Side-chain changes in a minibinder for a DUF3006 family protein

A lone tryptophan lies near the C terminus of the target, a DUF3006 family protein from Bacillales. It closes a helix whose leucine, isoleucine and methionine side chains form a hydrophobic strip, beside strands that carry acidic residues. All structures and binding effects described here were computed, and none is an experimental observation.

Target sequence: MTMEKIRGIIDRFEGELAVVEIEGVTKDFDKSIFPESAEPGDFVEIEGDIVTILEDETEKRRKEIQDLMDELWED

Starting minibinder, 85 residues: SRHRRILRTIVRIFKLLVYGRDPKLYARLERIENELDSFSESEIRAFLEELQVEFKNNPRLRSRLAKFQGPEAVDMMDAKFEELQ

Here is the predicted structure of the unmutated complex.
Amino acid sequence: MTMEKIRGIIDRFEGELAVVEIEGVTKDFDKSIFPESAEPGDFVEIEGDIVTILEDETEKRRKEIQDLMDELWED
Amino acid sequence: SRHRRILRTIVRIFKLLVYGRDPKLYARLERIENELDSFSESEIRAFLEELQVEFKNNPRLRSRLAKFQGPEAVDMMDAKFEELQ
């Protein structure tokens, strides 16, 4: 039996919920299954009640946008 | 030109913000980027105005920029568009 893997981006935390955007829609998850280090903007992979932060993907996307923002102001 | 370079950069930022999340907007941005070198200066300015309207009126786009770059980045983008007017 294979566990379903879901990939998304943490949108925000609201009280005891983590709101995660998956394929363009948000879904609420129990915040307690997320690592304490999880932050809005993190890419995550969710399999059952196991949440893994995809740190390389999250940082790569953040860095790519940061570099472009820097370029925008370098005139 | 300066406005052409800025349009290209903003389009790339917006593509990264909406990839996998808003395929209609992504496709529009990709078309602009692919044809960017063929646009006249007046067309470049029109597209920049279009993107400014989109950014002002698309709360998901604003929210995504804030999540990746902090809330100050939204104000910076607004200011950049205002600078270009």

The starting binder covered the target helix from R61 to W73 with its first, fourth and fifth helices, while its basic residues paired with target D11, E21 and D75. Each candidate carried one change and was compared with the parent, the best design up to that point.

The first candidate carried K67N in the binder's fourth helix, where the lysine had formed a salt bridge with target D11. The change was predicted to improve binding and was carried forward. The asparagine hydrogen-bonded to the backbone of D11 and rested against target P40, while binder R21, R60 and F68 gained contacts with target G24, E21 and G41, respectively. A short amide may have allowed a closer fit than the long lysine.

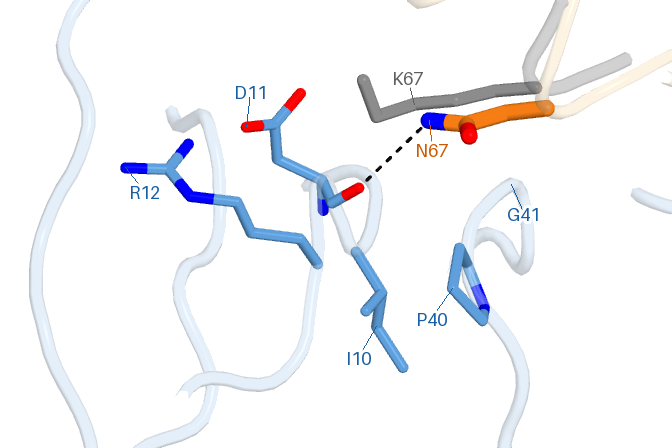
K67N beside target D11, P40 and G41, with the old side chain in gray, the new one in orange and target residues in blue. Throughout, dashed lines are the polar contacts of just the one model drawn; the description keeps to bonds found in a majority of the models.

I6L altered a residue of the binder's first helix that only grazed target L72. Predicted binding was about the same, and the parent stayed. The leucine lay against target L72 and D75, but the fuller contact brought no evident benefit.

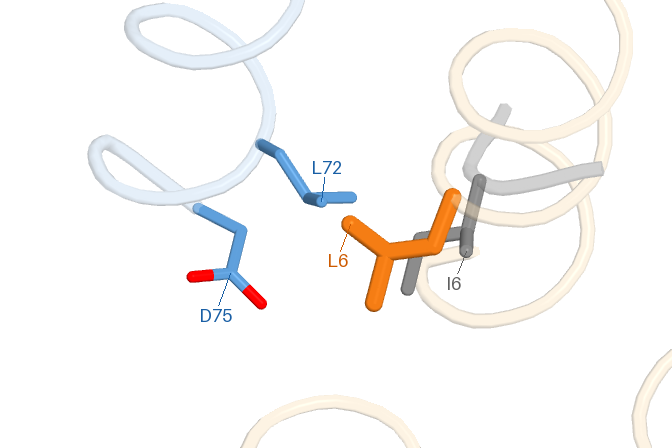
I6L with target L72 and D75.

Y19W enlarged an aromatic residue in a binder loop, where the tyrosine had leaned on target F43. The change was expected neither to help nor to hurt, and was not kept. The tryptophan made only glancing contact with target E21 and R61, while binder F68 reached target I9. Small gains and losses may have cancelled.

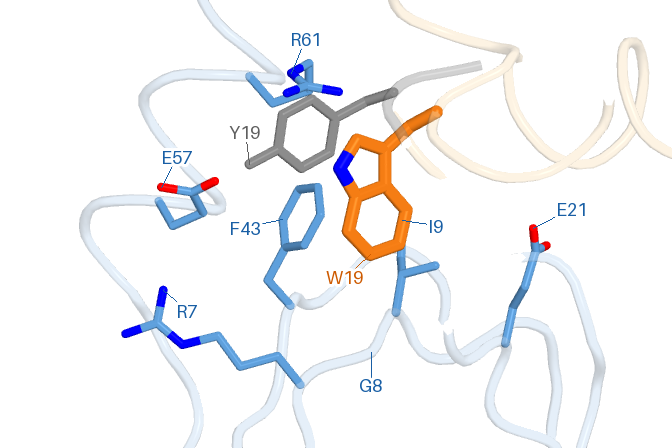
Y19W among target residues including I9, E21, F43 and R61.

In the binder's fourth helix, L65M replaced a leucine that lightly touched target I65 and M69. This candidate was expected to bind about as well as the parent, which was retained. The methionine settled against target M69, suggesting that either hydrophobic side chain could serve here.

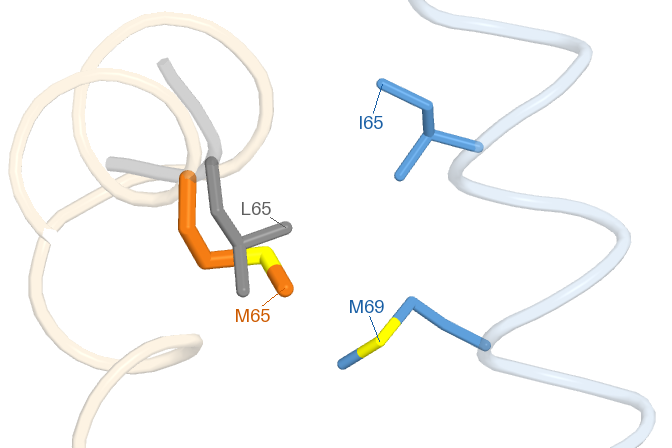
L65M with target I65 and M69.

R12K exchanged basic residues in the binder's first helix, where the arginine lay across target L68. No real effect on binding was predicted, and arginine stayed. The lysine also met L68, probably because both side chains offer a hydrocarbon stem, although binder R21 lost contact with target G24.

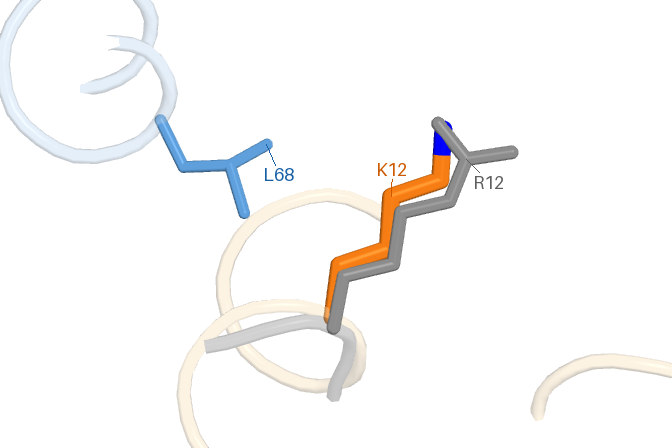
R12K beside target L68.

Q69A shortened a residue of the binder's fourth helix that hydrogen-bonded to the backbone of target R62 and contacted target I65 and Q66. The change was predicted to be neutral and was not adopted. The alanine only brushed I65 and Q66, and binder R60 and F68 lost contact with target E21 and R62, respectively. However, binder N67 gained a contact with target G41 and a backbone hydrogen bond to R62, which may have compensated.

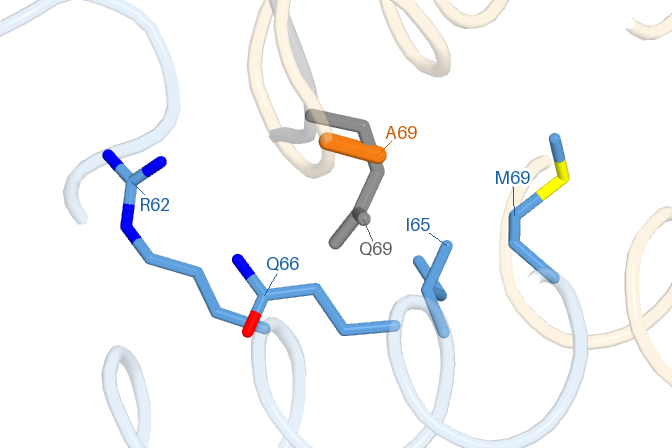
Q69A with target R62, I65, Q66 and M69.

N67D put a carboxylate in place of the binder amide that engaged the target's D11 backbone and P40. This candidate was expected to be a weaker binder. The aspartate made only a faint contact with target R62, and binder R21 and R60 parted from target G24 and E21, respectively. An aspartate side chain normally cannot donate a hydrogen bond, and its charge may have been repelled by D11.

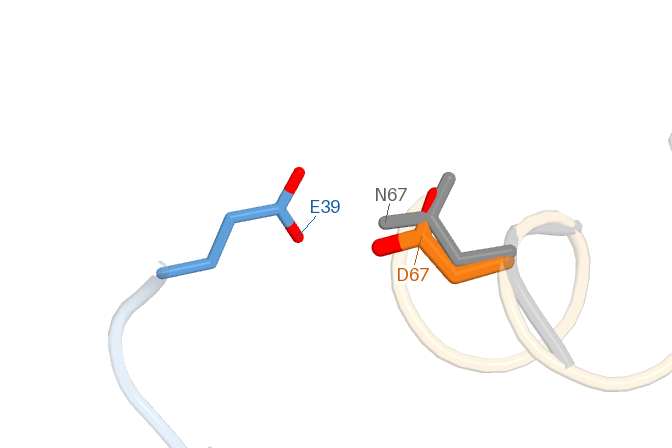
N67D with target E39, the old binder being overlaid on the new pose.

N67G removed the same binder side chain from beside target D11 and P40. The change was predicted to impair binding. The glycine scarcely reached target P40 and R62, and binder R21 lost target G24. A new backbone hydrogen bond between binder F68 and target R62 apparently did not make up for the missing amide.

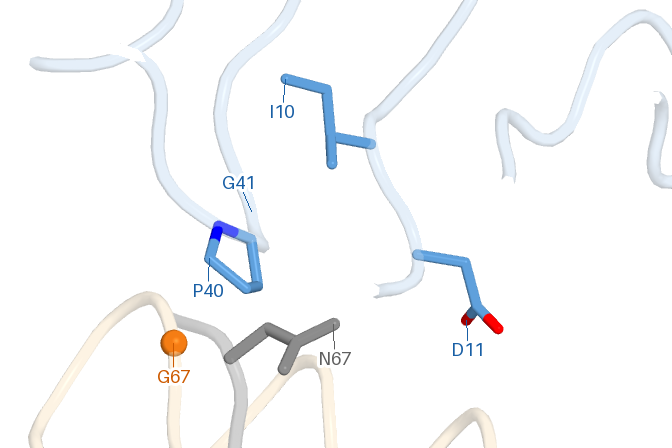
N67G with target I10, D11, P40 and G41.

K80R lay in the binder's fifth helix, where the lysine hydrogen-bonded to the backbone of target L72 and rested on L72 and W73. Predicted binding was essentially unchanged, so lysine remained. The arginine preserved those interactions and added a salt bridge to target D75. An ion pair with a chain terminus, which is often mobile and solvated, may be worth little.

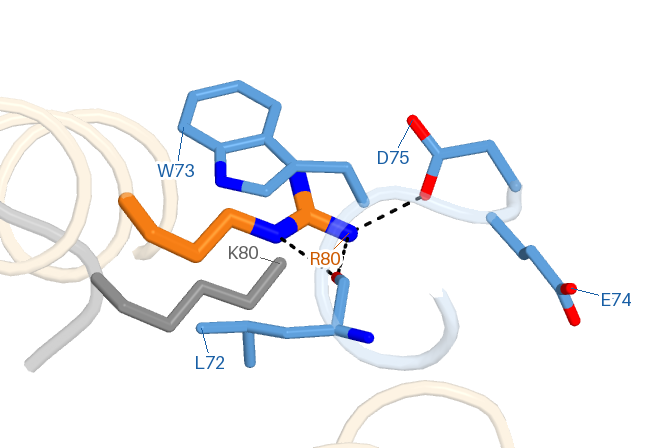
K80R with target L72, W73, E74 and D75.

L17Y introduced an aromatic ring into the binder's first helix, at a leucine in marginal contact with target I65. The candidate was expected to be a much weaker binder. The tyrosine pressed against I65 and binder I6 reached target D75, but binder N67 lost its hold on target D11 and P40, as did binder R21 on target G24. The bulkier ring plausibly shifted the binder away from the target's strands.

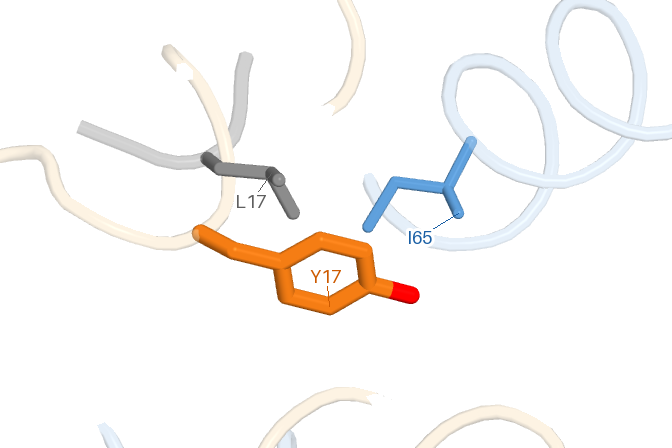
L17Y beside target I65.

R5Q removed a charge from the binder's first helix, at an arginine with no persistent target contact in this parent. The change was expected to make little difference and was set aside. The glutamine hydrogen-bonded to target E71, perhaps merely replacing bonds to water.

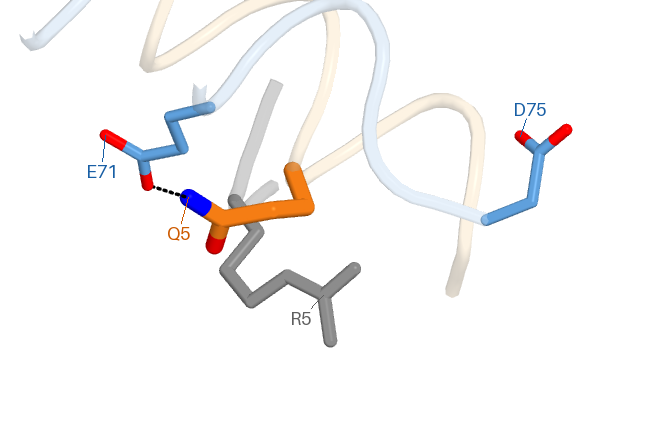
R5Q with target E71 and D75.

F68S placed a small polar residue in the binder's fourth helix, where the phenylalanine had contacted target G41, F43, R61, R62 and I65. The change was expected to hurt. The serine retained only slight contact with R62 and I65; binder L17 closed on target I65, and binder R21 lost target G24. A hydroxyl may have been poorly suited to the nonpolar surfaces that the ring had covered.

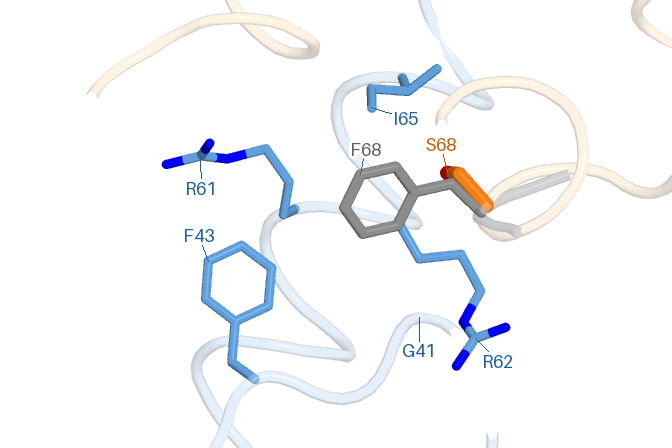
F68S with target G41, F43, R61, R62 and I65.

Y19E brought an acid into the binder loop in place of the tyrosine adjoining target F43. This candidate was expected to be a stronger binder and became the parent. The glutamate formed a salt bridge with target R61, although binder R60 lost contact with target E21. Since tyrosine and tryptophan had fared alike, complementing the arginine's charge probably mattered more here than aromatic surface.

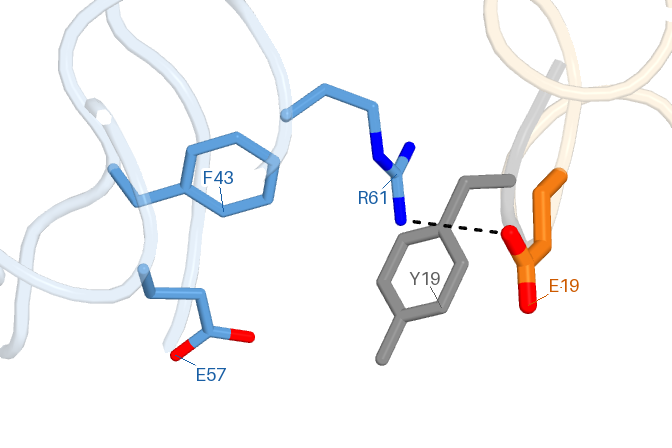
Y19E with target F43, E57 and R61.

T9V swapped a hydroxyl for a methyl group in the binder's first helix. The threonine had sat among target L68, E71 and L72 and hydrogen-bonded to E71. Binding was predicted to stay about level, and the parent was kept. The valine touched the same residues without the hydrogen bond, suggesting that the shared branched shape was sufficient.

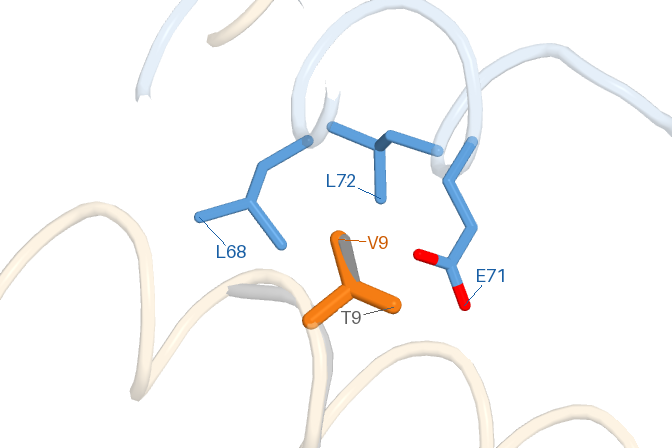
T9V with target L68, E71 and L72.

F68A reduced to a methyl group the binder side chain that lay among target G41, F43, R61, R62 and I65. The change was predicted to improve binding and joined K67N and Y19E in the parent. The alanine only skimmed R62 and I65, much as serine had, so the contacts did not explain the gain. Alanine is less polar than serine and favors helices more than either serine or phenylalanine, which may have contributed. The two changes were also made in different parents, so an influence of binder E19 could not be excluded.

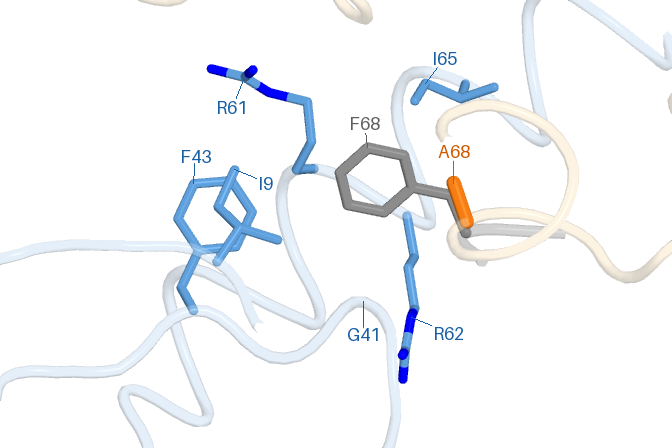
F68A with target I9, G41, F43, R61, R62 and I65.

N67S substituted a shorter polar residue for the binder asparagine that bonded to the target's D11 backbone and touched P40. The change was predicted to impair binding severely. The serine came only into loose contact with target P40 and G41. Binder I6 gained contact with target L72, but the parent's salt bridge from binder R60 to target E21 disappeared, along with the contact from binder A79 to target W73. Serine was probably too short to reproduce the hydrogen bond.

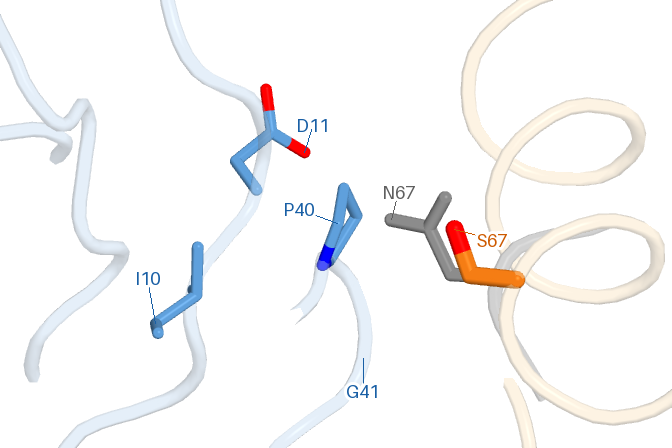
N67S with target I10, D11, P40 and G41.

M76P altered the binder's fifth helix at a methionine that spanned target M69 and W73. The candidate was expected to be a weaker binder. The proline still met W73 but no longer reached M69. Besides covering less surface, proline lacks a backbone amide hydrogen and may have disturbed the helix.

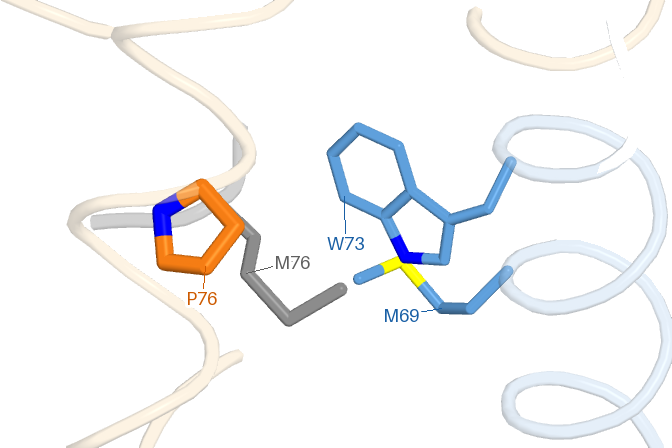
M76P with target M69 and W73.

L16M replaced a leucine in the binder's first helix that contacted target R61, E64 and I65 and made a backbone hydrogen bond to R61. The change was expected to hurt. The methionine kept all of these interactions, and binder I6 gained contact with target L72, so the contacts offered no explanation. The more flexible side chain may have been costlier to hold in place.

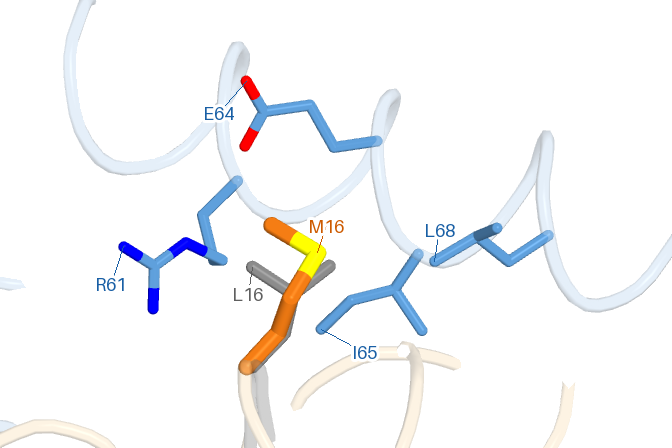
L16M with target R61, E64, I65 and L68.

The best design overall was Y19E/K67N/F68A. It was expected to be a much stronger binder than the starting design, and its interface was modelled with confidence.

Its sequence: SRHRRILRTIVRIFKLLVEGRDPKLYARLERIENELDSFSESEIRAFLEELQVEFKNNPRLRSRLANAQGPEAVDMMDAKFEELQ

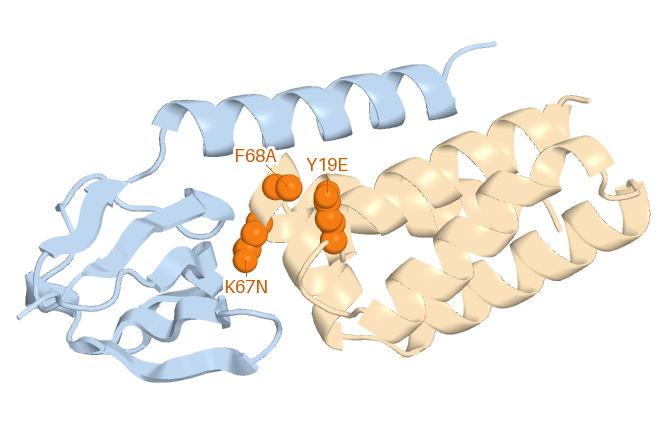
The final complex, with the target in pale blue, the binder in pale orange and the side chains of Y19E/K67N/F68A as orange spheres.

Taken together, the predictions favored a binder that covered the target's hydrophobic helix and placed specific polar groups around it. Binder T9, I10, I13, L16, M76 and M77 supplied much of the cover, with leucine preferred to methionine at position 16. Binder R21, R60 and R64 paired with target E21, and binder R2 and R5 with target D75, although most of these arginines were never varied. The clearest preferences in the binder were an asparagine at 67 to reach the target's D11 backbone, a glutamate at 19 opposite target R61 and, with those in place, an alanine at 68.

Binder positions 5, 6, 9, 12, 65, 69 and 80 tolerated the changes tried, and added contacts there brought no predicted gain. The predictions disfavored aspartate, glycine or serine at binder position 67, a bulky tyrosine at 17, proline in the helix at 76 and, in the parent tested, serine at 68.